# Editing a minibinder against a DUF2281 protein

The target is a DUF2281 domain-containing protein from Actinomycetes.

Target sequence: MTAQRQTWLVSLDLPIEAPTPAEAVAQFWDYLRELGPDELPAFVSPVEDELAMQAYVGGEQHDLDPEDDD

Starting minibinder: SRKLLLELFAVLTQILVNLQVMGLGEEVRRVDRLRYVVLKSMKDPERSPYSDREVKRMIREARRTYRALRPLRKAAKAAQEAAAHQ

Predicted complex (target, then binder):
């Protein structure tokens, strides 16, 4: 059974210190190339609900369950 | 470890989103600064200033902060809507 297609907002905002915006963008791509999808989270939310944001790493949801209190 | 640093980075990002929605710019800057150090540590774990024990503590504290922000964000949104109807 094929689920309906839906639009997702996929984001990753990296806090980068650099002398210029161009250098910050260059560093952004360096992080992506070096760490890759297995070592950086991508944050996914429905278009209408940014607070339902979940982290994905390597194609799997990374559980940030706030109930898990170690 | 890189896995613990990734978890911390993700929880800090969740906190950041909530602070941004609430308009708390100083707190956003503070959280972003920590995210930056964690991001650099993820790239080069051998130069991380944090032990695994410290990272685990930071994750617990961040989760507590995230849980505390949810009701405050709800209250802040209600107050913002009330102010808009002045």
């Amino acid at each position: 059974m094929t689920a309906q297609r839906q639009t997702w907002l996929v984001s990753l905002d990296l806090p980068i210190e650099a002398p210029t915006p161009a250098e910050a963008v260059a560093q952004f791509w360096d992080y992506l190339r070096e760490l890759g999808p297995d070592e950086l989270p991508a944050f996914v939310s429905p278009v209408e609900d940014e607070l339902a944001m979940q982290a994905y790493v390597g194609g799997e949801q990374h559980d940030l369950d706030p109930e898990d209190d170690d | 470890s890189r896995k613990l640093l990734l978890e911390l980075f993700a929880v800090l990002t969740q906190i950041l989103v909530n602070l941004q929605v609430m308009g708390l710019g100083e707190e956003v800057r503070r959280v972003d600064r920590l995210r930056y150090v964690v991001l650099k540590s993820m790239k080069d774990p051998e130069r991380s200033p944090y032990s695994d024990r410290e990272v685990k503590r930071m994750i617990r504290e961040a989760r507590r902060t995230y849980r505390a922000l949810r009701p405050l964000r709800k209250a802040a949104k209600a107050a913002q809507e009330a102010a808009a109807h002045q």

Every structure and outcome here is a computational prediction, and none has been tested in the lab.

## The faces of binder helices 1 and 2

What happens when F9Y adds a hydroxyl to an aromatic ring on the binder's helix 1?

Result: The complex is predicted to be about as stable as before. Both rings lie against target P15 and P41, but tyrosine touches target F43 in place of L14. The trade appears to be an even one, and the starting sequence remains the working design.

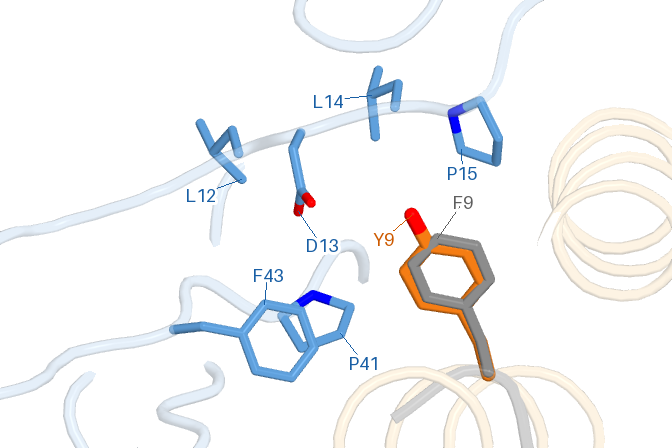
F9Y beside target L14, P15, P41 and F43, with the old side chain in gray, the new one in orange and target residues in blue. These views use one predicted model apiece and draw its polar contacts as dashes; only those that persist from model to model count as bonds in the text.

How does Y36R, which swaps a ring for a positive charge on helix 2, affect the complex?

Result: Predicted stability hardly moves. Binder Y36 rests on P15 and E17 in a target loop. Arginine keeps only the proline contact and forms no salt bridge with E17, despite their opposite charges. The working design keeps Y36.

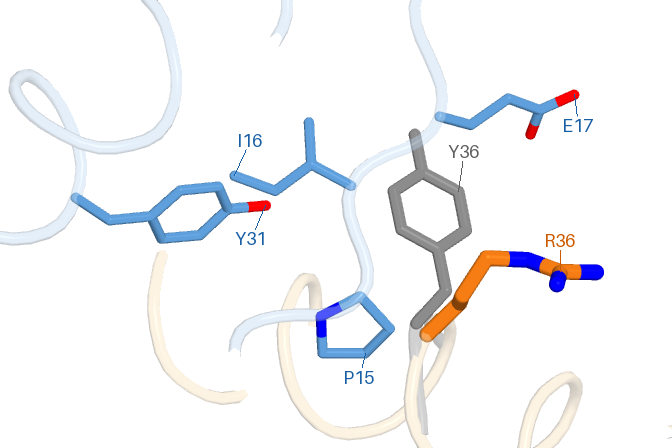
Y36R with target P15, I16, E17 and Y31.

What does Q14H do by putting a histidine ring in the middle of helix 1?

Result: This edit is predicted to stabilize the complex, and it enters the working design. Binder Q14 lies against target M53 and L64 and hydrogen bonds to the M53 backbone. Histidine keeps both neighbours but loses the hydrogen bond. Elsewhere, binder V17 and V21 meet target E50 and binder F9 shifts from target P15 to F43, while binder A10 loosens from F43 and binder R35 loses its salt bridge to target D13. A flat, less flexible side chain may fit better against M53 and L64, though so many shifts leave the cause uncertain.

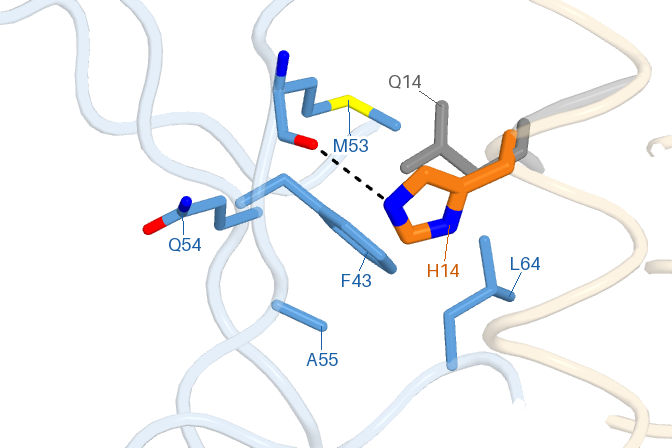
Q14H among target F43, M53, Q54, A55 and L64.

## Around the target's acidic loops

Does it matter if V21K places a lysine near the end of helix 1?

Result: The variant is predicted to match the working design in stability. Like valine, lysine contacts target E50 and L51, and it adds a salt bridge to E50. Charged groups must shed some water to pair up, which may cancel the benefit here. V21 stays.

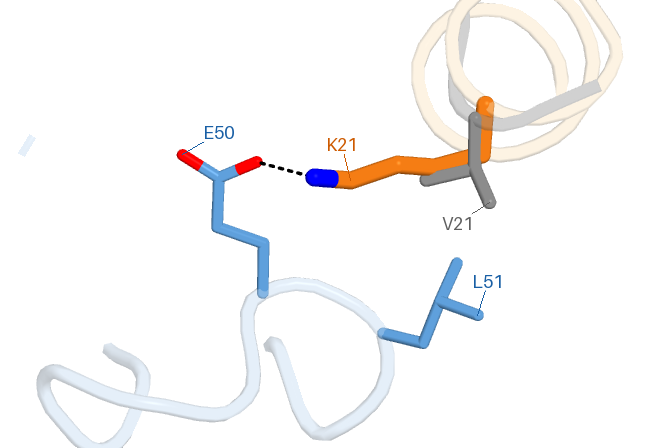
V21K next to target E50 and L51.

On helix 3, what follows when R67H replaces arginine with the shorter histidine?

Result: The edit is predicted to neither stabilize nor destabilize the complex. Salt bridges from binder R67 to target D65 and E67 give way to a hydrogen bond with D65. That suggests these charge pairs near the target's C-terminus contribute little. The working design retains R67.

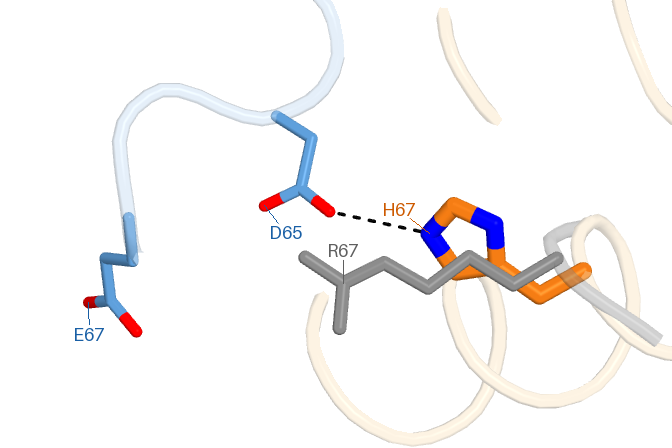
R67H with target D65 and E67.

## The surface around target P15 and P41

What if F9M exchanges the ring on helix 1 for a flexible, nonpolar chain?

Result: Methionine is predicted to destabilize the complex, so F9 stays. In the working design, the phenylalanine spans target L14, P41 and F43. Methionine holds only P41, and a new contact between binder A10 and target H62 does not appear to compensate. Since tyrosine is tolerated here, the position seems to need the breadth of an aromatic ring.

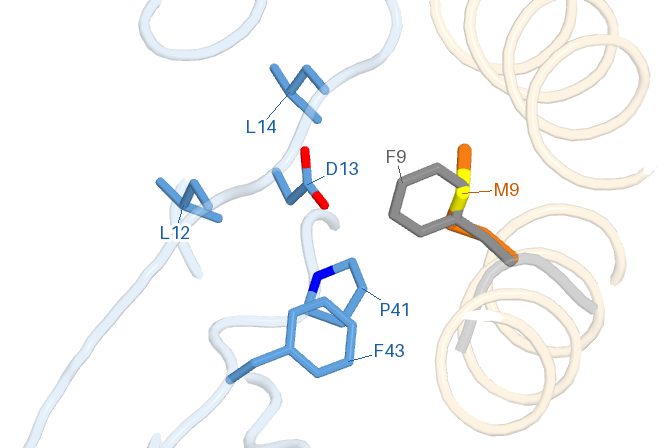
F9M near target L14, P41 and F43.

How does a branched side chain fare on helix 2, with Y36I?

Result: There is no appreciable change in predicted stability, and the edit is set aside. Binder Y36 now lies along target P15, I16 and E17, and isoleucine loses the I16 contact. Salt bridges appear from binder R35 to target D13 and from binder K40 to target E17. Tyrosine, arginine and isoleucine all reach P15 and fare alike, so position 36 looks permissive.

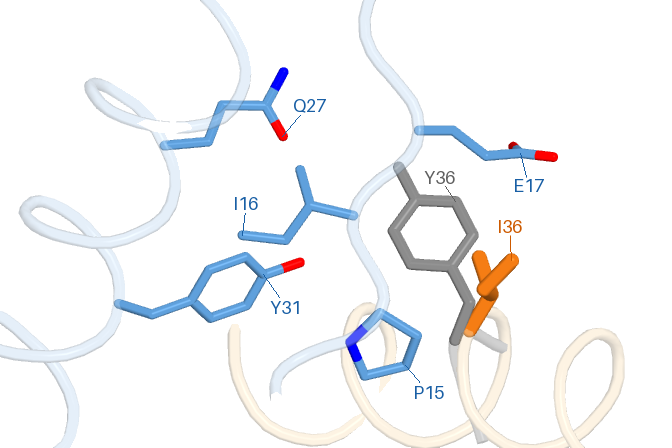
Y36I alongside target P15, I16, E17 and Y31.

What comes of L6T, which puts a smaller, polar residue early in helix 1?

Result: The modelled complex is about equally stable either way. Binder L6 touches target E39, P41 and V57. Threonine keeps P41 and V57 and hydrogen bonds to the E39 backbone, which may make up for its smaller nonpolar surface. L6 remains in the working design.

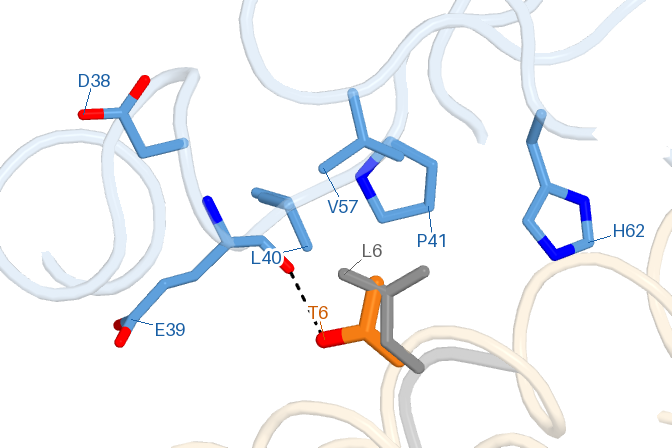
L6T with target E39, L40, P41 and V57.

One turn along the helix, what is the effect of the bulkier side chain in A10I?

Result: Isoleucine is predicted to stabilize the complex and is carried forward. Binder A10 only grazes target F43, A55 and H62, whereas isoleucine sits firmly against them and also reaches P41. Nearby, binder F9 trades target F43 for P15. Target F43 and A55 are nonpolar strand residues, and the likely explanation is that isoleucine fills a space over them that alanine leaves open.

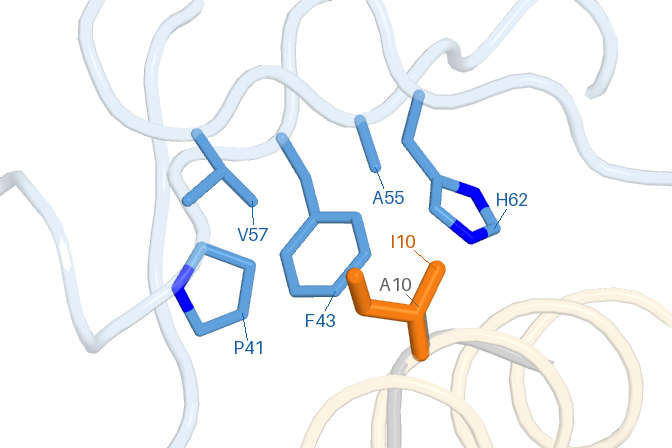
A10I among target P41, F43, A55, V57 and H62.

## The loops holding target L51 and L64

What happens when R73A trims a long, charged side chain on helix 3 to a methyl group?

Result: The trim is predicted to stabilize the complex, and A73 joins the working design. Both arginine and alanine touch target L51, so the visible differences lie with their neighbours. Binder R70 gains a hydrogen bond to the L51 backbone, while binder K77 meets L51 and forms a salt bridge with target E50. Removing bulk may let this stretch of helix settle against the loop.

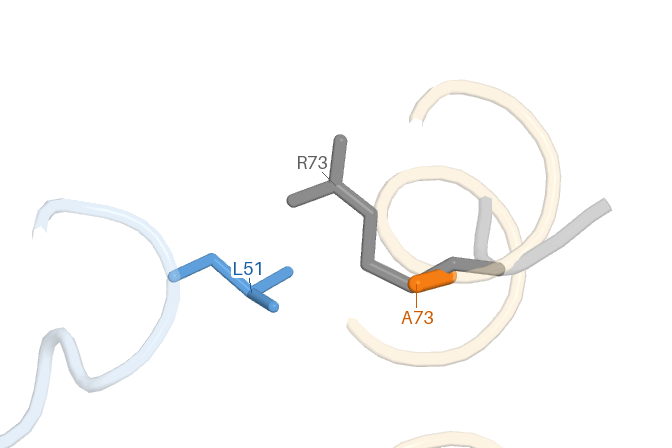
R73A beside target L51.

Earlier in helix 3, does it make a difference when R63F turns an arginine into phenylalanine?

Result: Stability is predicted to stay level. Binder R63 only brushes target L64 and P66, and the ring makes fuller contact with both. However, the hydrogen bond from binder E7 to target H62 disappears, as does the salt bridge from binder R67 to target D65. Gains and losses may cancel, and R63 is kept.

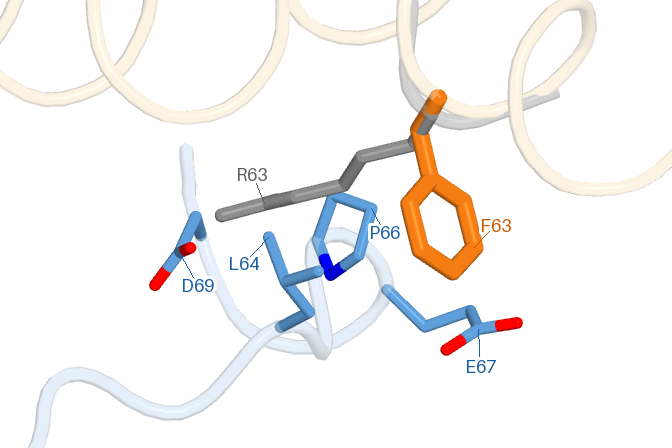
R63F near target L64, P66, E67 and D69.

How does the complex respond to N18E, a new negative charge on helix 1?

Result: Its predicted stability is essentially unchanged. Asparagine and glutamate both make only glancing contact with target L51, so this position probably has little influence. Binder L39 also slips away from target P15 at no evident cost. The working design keeps N18.

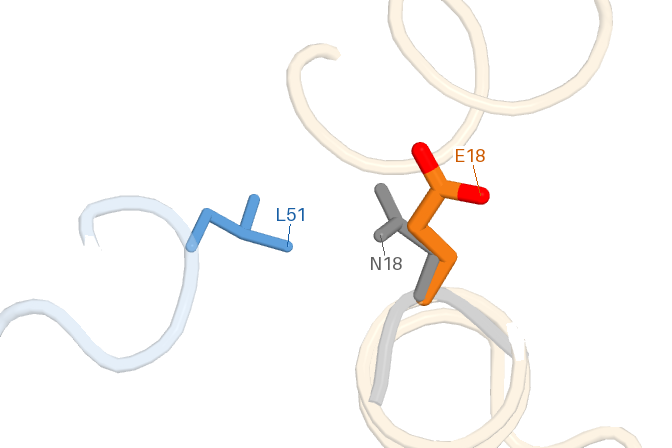
N18E next to target L51.

What about Y66I, which replaces a ring on helix 3 with a compact nonpolar group?

Result: This variant is predicted to be as stable as the working design, or nearly so, and is not adopted. Either side chain leans on target L64, which suggests that contact needs no ring. Binder R70 loses its hydrogen bond to the backbone of target L51, while binder K77 gains one to the backbone of target E48.

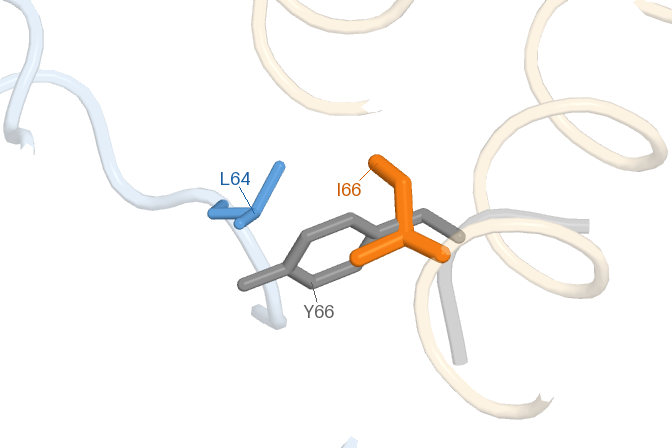
Y66I with target L64.

## Along helices 1 and 2 again

With H14, I10 and A73 in place, how does F9Y behave?

Result: The prediction is again neutral for stability, and F9 stays. Both rings touch target P15 and P41, and tyrosine adds F43. Binder R35 pairs with target D13, but binder L6 loses contact with target E39 and L40. A similar outcome in different backgrounds supports the idea that the ring matters and the hydroxyl is optional.

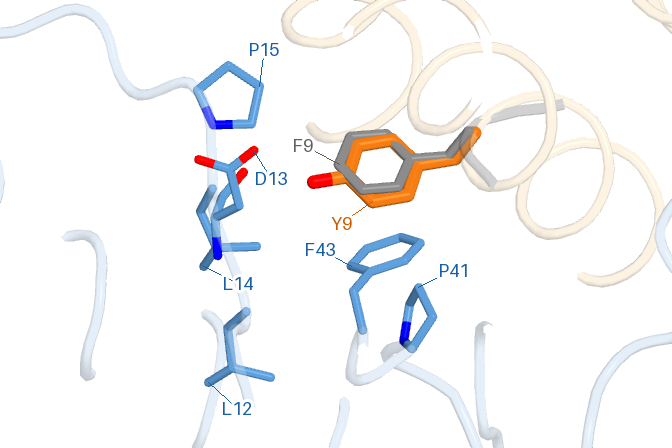
F9Y in the updated working design, with target L14, P15, P41 and F43.

What does a larger hydrophobic side chain do near the end of helix 1, in V21F?

Result: It leaves predicted stability about where it is. Phenylalanine touches the same target residues as valine, E50 and L51, and binder K77 loses its salt bridge to E50. Neither added charge nor added bulk seems to help at position 21, so valine remains.

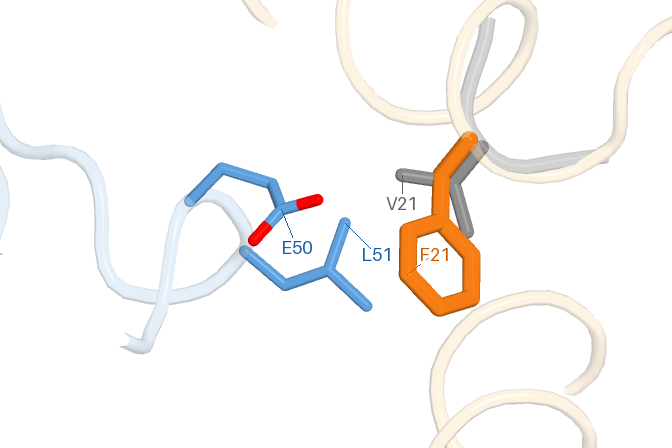
V21F beside target E50 and L51.

What if L16K changes a leucine on helix 1 to a positively charged lysine?

Result: The lysine is predicted to stabilize the complex and becomes part of the working design. Binder L16 has no consistent partner on the target, but K16 forms a salt bridge with target D13. Binder R35 regains its own bridge to D13 too. Because the R35 bridge also appears in neutral variants, the lysine's direct pairing is the likelier source of the gain.

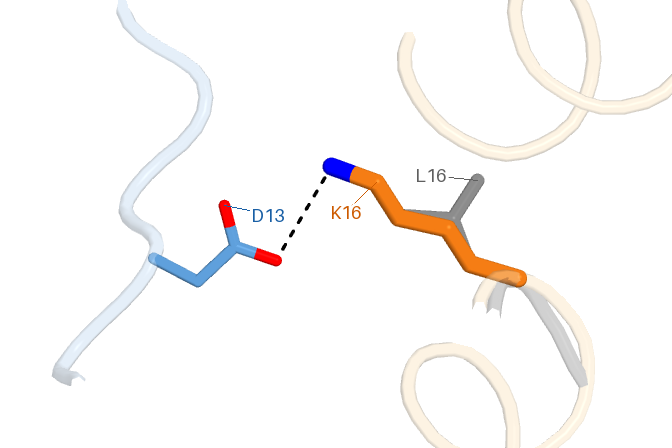
L16K with target D13.

On helix 2, what is the effect of exchanging a charge for a ring with K40F?

Result: No real shift in stability is predicted. Binder K40 merely skims target Y31, and phenylalanine does the same. Aromatic rings can stack well, but this position apparently does not bring them together. The working design keeps K40.

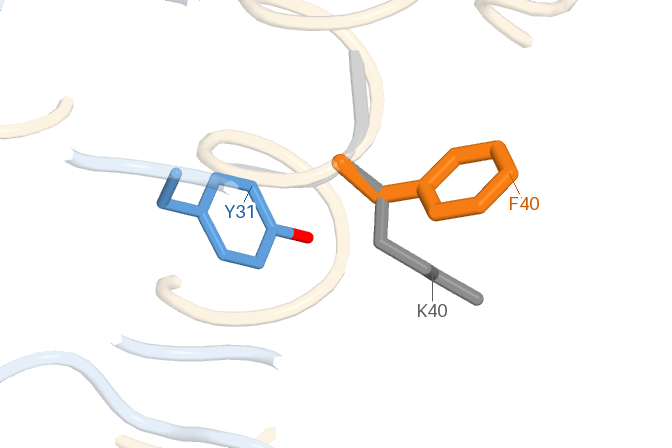
K40F near target Y31.

## The whole interface

The best design of the series carries A10I, Q14H, L16K and R73A. Together, these edits are predicted to stabilize the complex greatly relative to the start.

Final minibinder: SRKLLLELFIVLTHIKVNLQVMGLGEEVRRVDRLRYVVLKSMKDPERSPYSDREVKRMIREARRTYRALRPLAKAAKAAQEAAAHQ

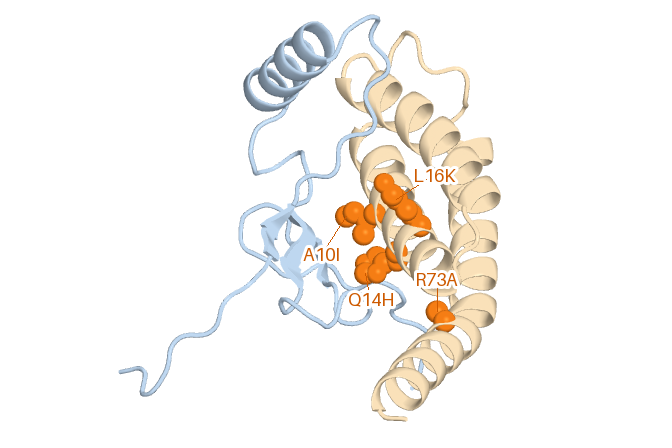
The final complex, with the target in pale blue, the binder in pale orange and the side chains from A10I, Q14H, L16K and R73A as orange spheres.

The predictions favor a binder whose helix 1 covers the target's nonpolar surface closely. That means an aromatic ring at binder position 9 against target P41 and its neighbours, a substantial hydrophobic residue such as isoleucine at position 10 over target F43 and A55, and histidine in preference to glutamine at position 14, beside target M53 and L64.

Around that core, they favor lysine at binder position 16, joining binder R35 at target D13. They also favor a small residue at position 73, which appears to let binder R70 and K77 engage the target loop containing E50 and L51.

The choices to avoid, by these predictions, are methionine in place of the ring at position 9, an underfilled position 10 and a bulky arginine at position 73. Binder positions 6, 18, 21, 36, 40, 63, 66 and 67 tolerate the edits tried without benefiting from them, so an extra salt bridge or a larger side chain there should not by itself be expected to strengthen binding.